# Fitting an antibody to a charged face of a DUF1795 protein

How do you bind a surface that gets along so well with water? Our site, on a DUF1795 domain-containing protein from Crateriforma, spans strands, loops and helices rich in glutamate and aspartate, with arginines and a few hydrophobic side chains among them. Any charge we cover loses some of its water and needs something in return.

Here is the target: MPAEFNDHGLRFMYPDNWTVAQDDGSDDAQGVTLELPNGGFLAVEWTDPALTDAQVLAQVGQAMAAEYEDLESESIENADPAAPPTMEFRFYYLDLLIQSRVVLLSSQQRRMLVQIQAEDRDFIANEQVFQAILVQLQNQD

And here is the starting antibody Fv: VH: QVQLQHSGGGLEQPGGSLRISCAASGFTFSDYAMSWVRQAPGKGLQWVSTIGRSGSFIHYADSVRGRFTVSRDTSKNMVYLQMNSLRVEDTALYYCVKGAFRLPFWGQGTLVTVSS VL: DIQMTQSPATLSVSPGETVTLSCRASQSVGYNLAWYRHKAGQAPMILVSGASYRQSGAPARFSGSGYGTEFTLTITSLQSEDFAVYYCLQSSRGIPTFGQGTKVEVK

Predicted structure:
């Protein structure tokens, strides 16, 4: 059964067994985080418009490398210039293989950073749901 | 440019030992895992071992576990494979590879031959 | 371990043809699938990662597709340098596994 998120100028459907994480209510750092039942997340935040796409992705890569030992990262090379900038990360945490994907999306002249992270098997199981949410985020009216 | 320069290799008898080496340049070595992949004559590619960027994760293929030891020296940008208790089936071209999962950059390989 | 099976084992074709190579995983690997071209006497070259992302340096005639357990590599307008062995690689669950390879040879 889908649930609807409709707040902070974002509207999208998501599985009703996912949890919207509580935030502190600050608009100056606002975003939304959806938590999966098994410990993964999908997080959306607005990016600093003063930064280029490359600068935003570099900051994410640096933060990830500082947090996780034995991280492997990849900038996704894509011949289609319309494809959104994407990085992928894989690392071990508590003996689990974790996959993280970071995508820069633009909608209505605003740029979002979307981070999707889950244990490898859970990531694979939810891939189509993640893609459906990304499509909805790109198509905000 | 990423470069992975092999050294070592050669002929050994079964039961012998050999160490092969790989010198890395053109990237920040301490940021990346390194892998060994081998190809026996007339066979396909086989992953052998991976060592994490810090050295805290080390993984081996079952066929070499207990006989081979992977190591790295970050100050020299070197990765090593110590091969002990060599068997004829270890005969292969051994590739040093940047990374653990995607394996994007490969060295030219070094030949290890094990025969009596 | 996840087993990767490639087909066909050998493919005899002429330059300029379009070919499709297949790779099957024993269990789902999602998009965690890469393709390599391995010419005799050279290091393997990555062509595709993430099932469909063509890598820097890989010619535009290469395209990958697939998800889960079934994957293909398509080579349009096959060139002389494409007569080689092709490998798929899965990297799910922390243990990389190659397929046994598909040899593409001149007819």
């Amino acid at each position: 059964m889908p649930a609807e998120f409709n707040d902070h100028g974002l509207r999208f459907m998501y599985p009703d067994n996912w949890t919207v994480a509580q935030d502190d209510g600050s608009d100056d750092a606002q975003g939304v985080t959806l938590e999966l039942p098994n410990g993964g997340f999908l997080a959306v935040e607005w990016t600093d418009p003063a930064l280029t796409d490359a600068q935003v992705l570099a900051q994410v890569g640096q933060a990830m490398a500082a947090e996780y030992e034995d991280l492997e990262s990849e900038s996704i090379e894509n011949a289609d210039p319309a494809a959104p900038p994407t990085m992928e990360f894989r690392f071990y945490y508590l003996d689990l293989l974790i996959q993280s994907r970071v995508v820069l999306l633009s909608s209505q002249q605003r740029r979002m950073l979307v981070q999707i992270q889950a244990e490898d098997r859970d990531f694979i199981a939810n891939e189509q749901v993640f893609q459906a949410i990304l499509v909805q985020l790109q198509n905000q009216d | 440019q990423v470069q992975l320069q092999h050294s070592g290799g050669g002929l050994e008898q079964p039961g012998g030992s050999l160490r092969i080496s790989c010198a890395a340049s053109g990237f920040t070595f301490s940021d990346y895992a390194m892998s060994w992949v081998r190809q026996a004559p007339g066979k396909g590619l086989q992953w052998v071992s991976t060592i994490g960027r810090s050295g805290s994760f080390i993984h081996y293929a079952d066929s070499v576990r207990g006989r081979f030891t992977v190591s790295r020296d970050t100050s020299k940008n070197m990765v090593y494979l110590q091969m002990n208790s060599l068997r004829v089936e270890d005969t292969a071209l051994y590739y040093c590879v940047k990374g653990a999962f995607r394996l994007p950059f490969w060295g030219q390989g070094t030949l290890v031959t094990v025969s009596s | 371990d996840i087993q990767m099976t490639q087909s066909p084992a050998t493919l005899s074709v002429s330059p300029g043809e379009t070919v499709t190579l297949s790779c099957r995983a024993s269990q789902s690997v999602g998009y965690n699938l890469a393709w390599y071209r391995h010419k005799a006497g050279q290091a393997p070259m990555i062509l595709v990662s993430g099932a469909s992302y063509r890598q820097s340096g890989a010619p535009a005639r290469f395209s990958g597709s697939g998800y889960g357990t079934e994957f293909t590599l398509t080579i349009t307008s096959l060139q002389s340098e494409d007569f080689a062995v092709y490998y798929c690689l899965q990297s799910s669950r922390g243990i990389p596994t190659f397929g046994q390879g598909t040899k593409v040879e001149v007819k």

HC and LC mark the antibody's heavy and light chains, each numbered sequentially, and residues without a chain label belong to the target. Every structure and binding effect here comes from calculation, with no measurement behind it.

At the outset, HC CDR-H2 meets the loop around D70, CDR-H3 lies against E72 and E74, and the LC reaches R90 and the helical residues D120 to E127. A script picks the replacements, and we compare each design with the best so far, the incumbent.

## HC R53G + HC F101V + LC Y31F

This trio is predicted to strengthen binding. In CDR-H2, HC G53 gives up the arginine's hydrogen bonds to the backbone of A65 and Y68 but keeps its own backbone bond to D70. In CDR-H3, HC V101 keeps the backbone bond to E72 and packs against E72 and R90, though it falls short of L97. LC F31, in CDR-L1, leaves E127 and only grazes R90 and R101.

Nearby, HC S54 loses its contacts with E69 and D70, while HC A33 gains a backbone bond to D70, HC H59 bonds to D95, and HC A100 settles against Y92. Smaller side chains may let the loops seat differently, but we cannot credit any one replacement. All three enter the incumbent.

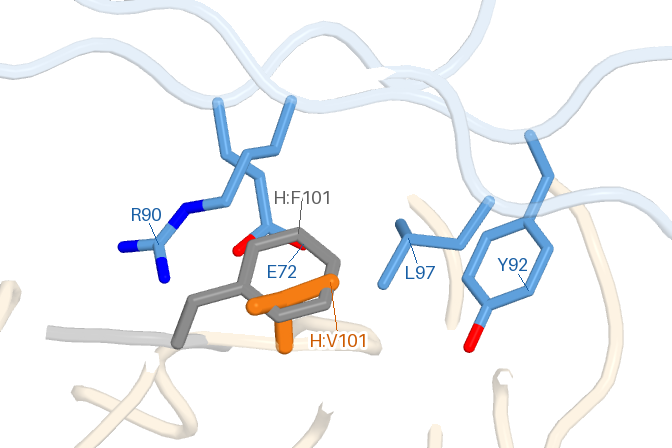
HC F101V beside E72, R90, Y92 and L97, with the old side chain in gray, the new one in orange and target residues in blue. Only one of the repeated predictions is pictured each time, with dashes for its possible hydrogen bonds; the text follows the consensus of the predictions, so the two can differ.

## HC D31Y + HC G53K + HC F57V

This design is far less likely to bind, by the model, which finds no reliable pose for it. In the incumbent, HC D31 of CDR-H1 brushes D70, HC G53 bonds to it, and HC F57 rests on D70 and Y92. Lysine might seem a natural partner for an acidic loop, but added bulk here, or the loss of the phenyl ring, could unseat the antibody.

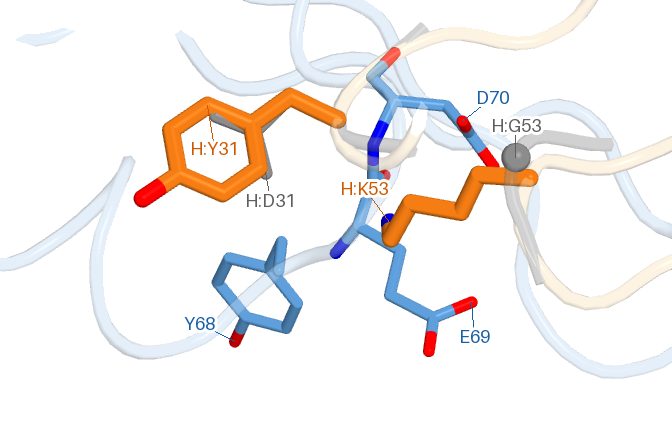
HC G53K and HC D31Y near Y68, E69 and D70, with the variant overlaid on the earlier design's pose.

## HC A100N + LC F31W + LC G94Y

Together these are predicted to impair binding severely, leaving no dependable pose. HC A100 normally bonds to E72 through its backbone and packs on Y92, while LC F31 and LC G94, the latter in CDR-L3, make only glancing contact. All three side chains grow, so crowding is plausible, though we cannot say where.

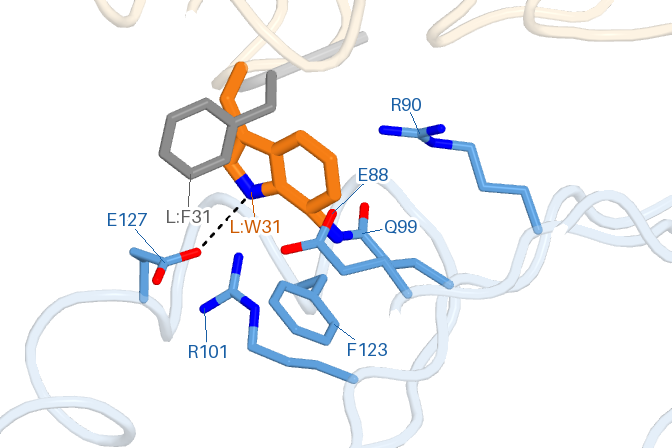
LC F31W with E88, R90, Q99, R101, F123 and E127.

## HC A100K + LC S28W + LC N32D

The design underperforms badly in silico and cannot be placed with confidence. Lysine asks for much more room than HC A100 occupies, and tryptophan enlarges a CDR-L1 residue that only skims I124. In the same loop, LC N32 hydrogen-bonds to both R90 and D120. An aspartate could suit the arginine but would be expected to repel D120.

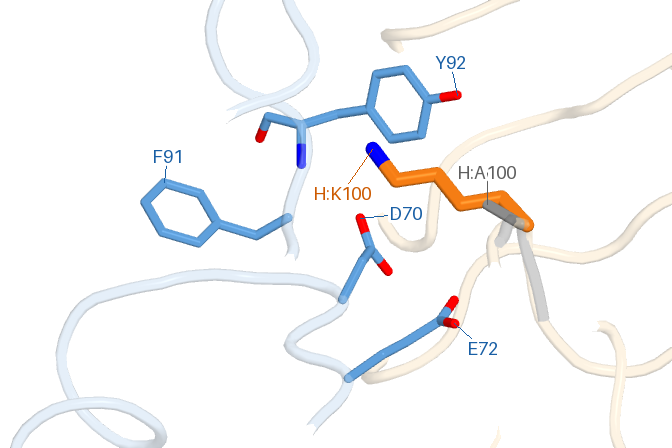
HC A100K near D70, E72, F91 and Y92, superimposed on the earlier design's pose.

## HC D31W + HC F57L + HC G99A

Here the prediction is much weaker binding, with no trustworthy pose. HC D31 and, in CDR-H3, HC G99 sit just within reach of D70 and E72, respectively, and both gain bulk. Leucine keeps HC position 57 hydrophobic but removes the flat ring lying against Y92. Both designs lacking that ring fare poorly, although each carries other changes.

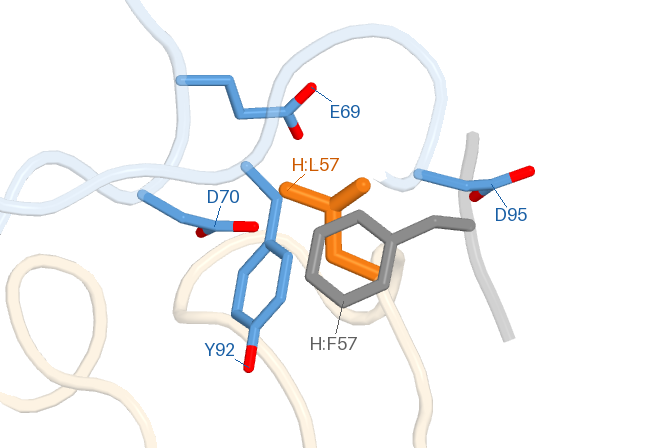
HC F57L among E69, D70, Y92 and D95.

## LC G94N

Predicted binding stays about the same. The glycine hardly reaches Y92 and L97, whereas the asparagine forms a hydrogen bond to the backbone of D95. Why no gain? Perhaps the bond only repays the cost of taking the amide out of water. We keep the incumbent.

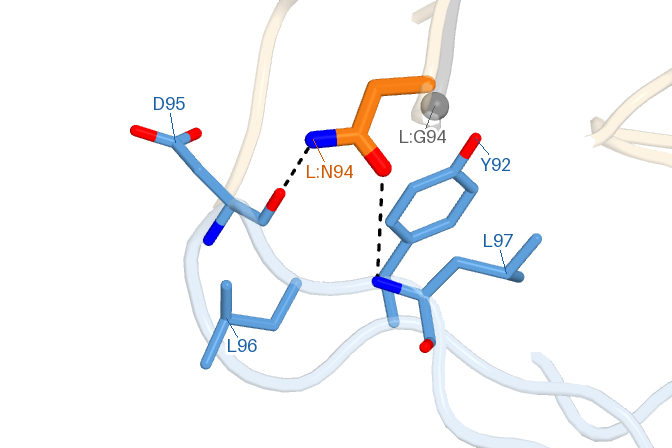
LC G94N next to Y92, D95, L96 and L97.

## LC N32R

This single replacement is predicted to weaken binding drastically, and no convincing pose emerges. Asparagine can both donate and accept hydrogen bonds, which suits a position between R90 and D120. Arginine is long, positive and a donor only, so it probably cannot serve both neighbours.

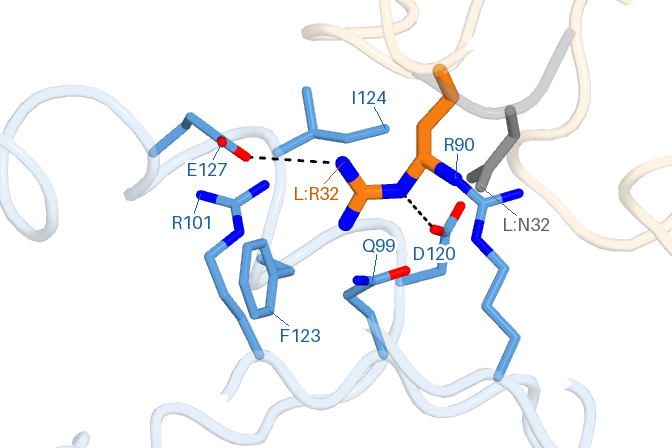
LC N32R with R90, Q99, R101, D120 and I124.

## HC Y32W + LC Y53R + LC S92I

By the model, this combination is much less likely to bind, and its pose is unresolved. HC Y32 in CDR-H1 only edges up to D70, but LC Y53 in CDR-L2 lies across E74, S75 and I76, and LC S92 in CDR-L3 hydrogen-bonds to D120. Isoleucine has no hydroxyl to make that bond, which is one possible cost among the three changes.

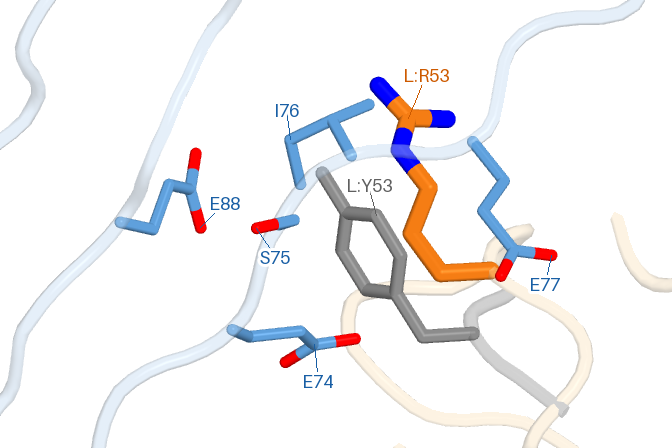
LC Y53R alongside E74, S75, I76, E77 and E88.

## HC S56F + LC Y53W + LC S92D

We see a large predicted impairment of binding, again without a credible pose. Two serines that bond to acids disappear: HC S56 at E69 and LC S92 at D120. Phenylalanine cannot replace the first bond, and aspartate would set one negative charge against another. The larger ring at LC position 53 may also fit poorly along E74 to I76.

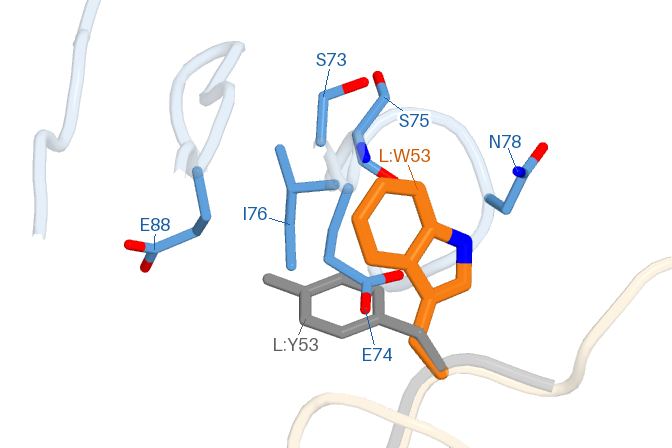
LC Y53W near E74, S75, I76 and N78, shown on the earlier design's pose.

## HC D31K + LC Y53N + LC G94N

This design outperforms the incumbent in silico. HC K31 turns a faint contact into a backbone-to-backbone hydrogen bond with D70. It forms no salt bridge, though removing a negative charge near this acidic loop may help. LC N53 still packs on I76 and adds hydrogen bonds to E74 and the backbone of E77, while LC N94 again bonds to the backbone of D95.

Since LC G94N made little difference alone, the other two are the likelier contributors, but we cannot separate them. All three go forward.

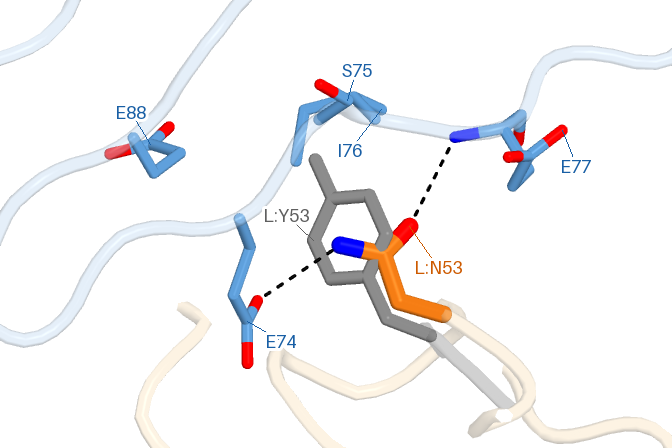
LC Y53N with E74, S75, I76, E77 and E88.

## LC G30S

The serine is predicted to weaken binding. Where the CDR-L1 glycine just brushed I124, it hydrogen-bonds to E127, as does LC Y67 in the framework. However, LC N53 loses its packing on I76, and LC S92 loses its bond to D120. The new bonds seem to come with a shift that costs more than they return, and the glycine stays.

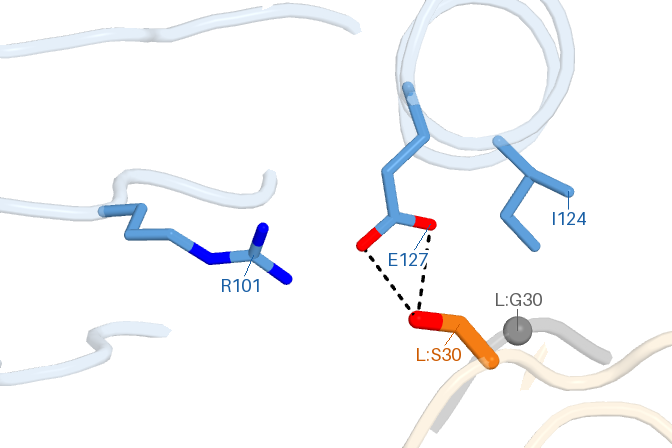
LC G30S beside R101, I124 and E127.

## LC N32R

On the current incumbent, this replacement underperforms by a wide margin in silico. This time we have a pose to inspect. The asparagine here only lightly contacts R90 and D120, whereas the arginine makes a salt bridge with D120, bonds to Q99 and packs against neighbours including I124. HC V101 also reaches L97, and LC S91 bonds to R90.

But the new positive charge sits close to both R90 and R101. Repulsion in a crowded spot probably outweighs all those added contacts.

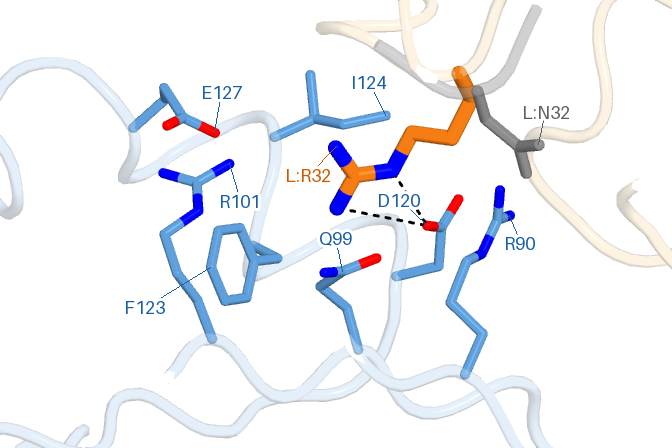
LC N32R among R90, Q99, R101, D120, I124 and E127.

## HC K31S + LC N32W + LC N94L

These replacements are predicted to impair binding heavily, and the model settles on no firm pose. Serine could in principle keep the backbone bond of HC K31 to D70, but it drops the positive charge. Leucine cannot make the side-chain bond of LC N94 to D95, and tryptophan puts a bulky ring between R90 and D120. Any of these may contribute.

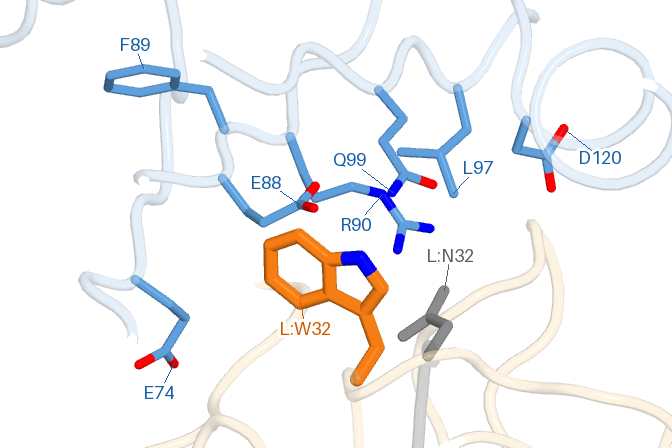
LC N32W with E74, E88, R90, L97, Q99 and D120.

## HC H59Y

This design is about as likely to bind as the incumbent, by the model. In CDR-H2, histidine and tyrosine each pack on Y92 and hydrogen-bond to D95. Either polar ring appears to do the job, and the histidine remains.

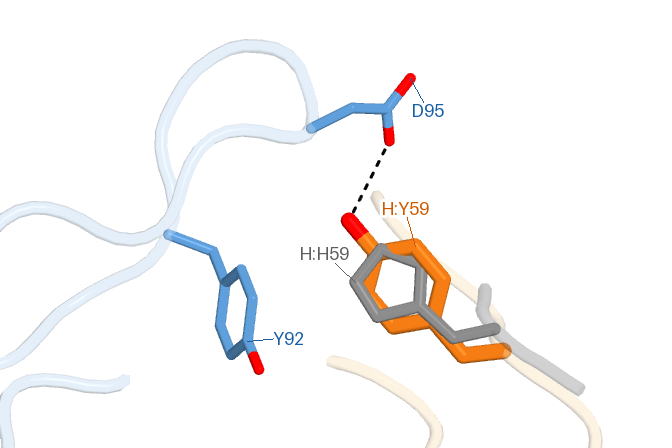
HC H59Y against Y92 and D95.

## LC G50K

The lysine is predicted to strengthen binding greatly. The CDR-L2 glycine scarcely reached E74, but the new side chain packs along E74, E88 and R90, forms a salt bridge with E88 and hydrogen-bonds to Q99. LC S91 also gains a bond to R90.

Notice that this charge, too, lies near R90. The likely difference from LC R32 is that it fills available space with two glutamates alongside to offset the repulsion. It joins the incumbent.

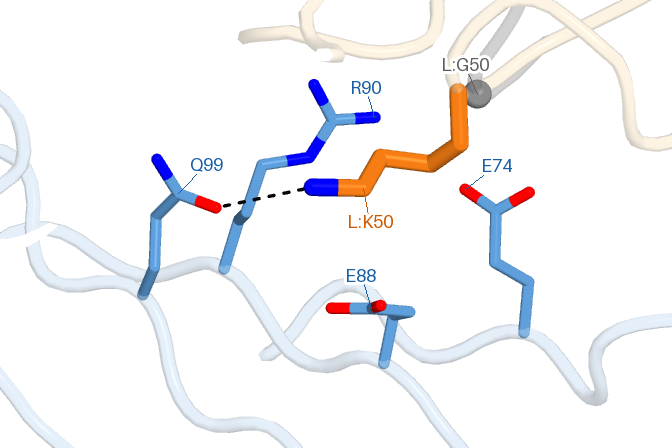
LC G50K with E74, E88, R90 and Q99.

## The resulting antibody

The best design overall carries HC D31K + HC R53G + HC F101V and LC Y31F + LC G50K + LC Y53N + LC G94N. It is predicted to bind far better than the start, with a confidently modelled interface.

Its sequence is: VH: QVQLQHSGGGLEQPGGSLRISCAASGFTFSKYAMSWVRQAPGKGLQWVSTIGGSGSFIHYADSVRGRFTVSRDTSKNMVYLQMNSLRVEDTALYYCVKGAVRLPFWGQGTLVTVSS VL: DIQMTQSPATLSVSPGETVTLSCRASQSVGFNLAWYRHKAGQAPMILVSKASNRQSGAPARFSGSGYGTEFTLTITSLQSEDFAVYYCLQSSRNIPTFGQGTKVEVK

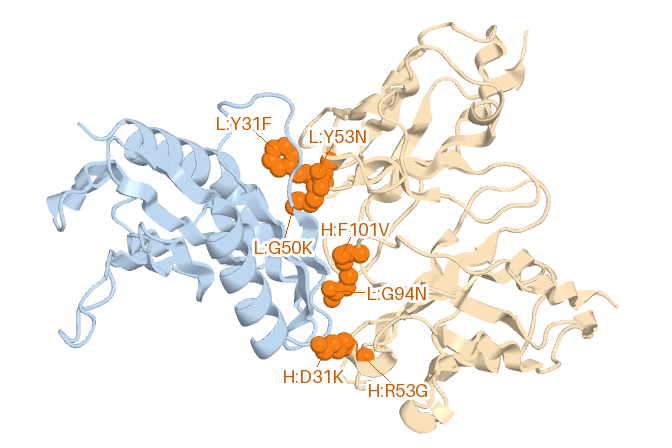
The whole final complex, with the target in pale blue, the antibody in pale orange and side chains that differ from the start as orange spheres.

## What this target wants

Along D70 and E72, the predictions favor backbone hydrogen bonds, made by HC K31, HC A33, HC G53 and HC residues 100 to 102. They favor compact side chains at HC positions 53, 100 and 101, and rings against Y92 from HC positions 57 and 59, with histidine or tyrosine serving at the latter. Much of this rests on replacements made in groups.

On the LC, the clearest predicted preference is lysine at position 50, paired with E88. Around it, the model favors small, neutral, polar side chains: LC N53 for E74 and the nearby backbone, LC N32 between R90 and D120, LC S49 and LC S91 for R90, and LC S92 for D120.

The predictions argue against arginine at LC position 32 and serine in place of LC G30 and, less directly, against enlarging several interface residues at once or stripping hydroxyls from the target's acids. On this surface, a charge appears to pay off only when it suits its whole neighbourhood.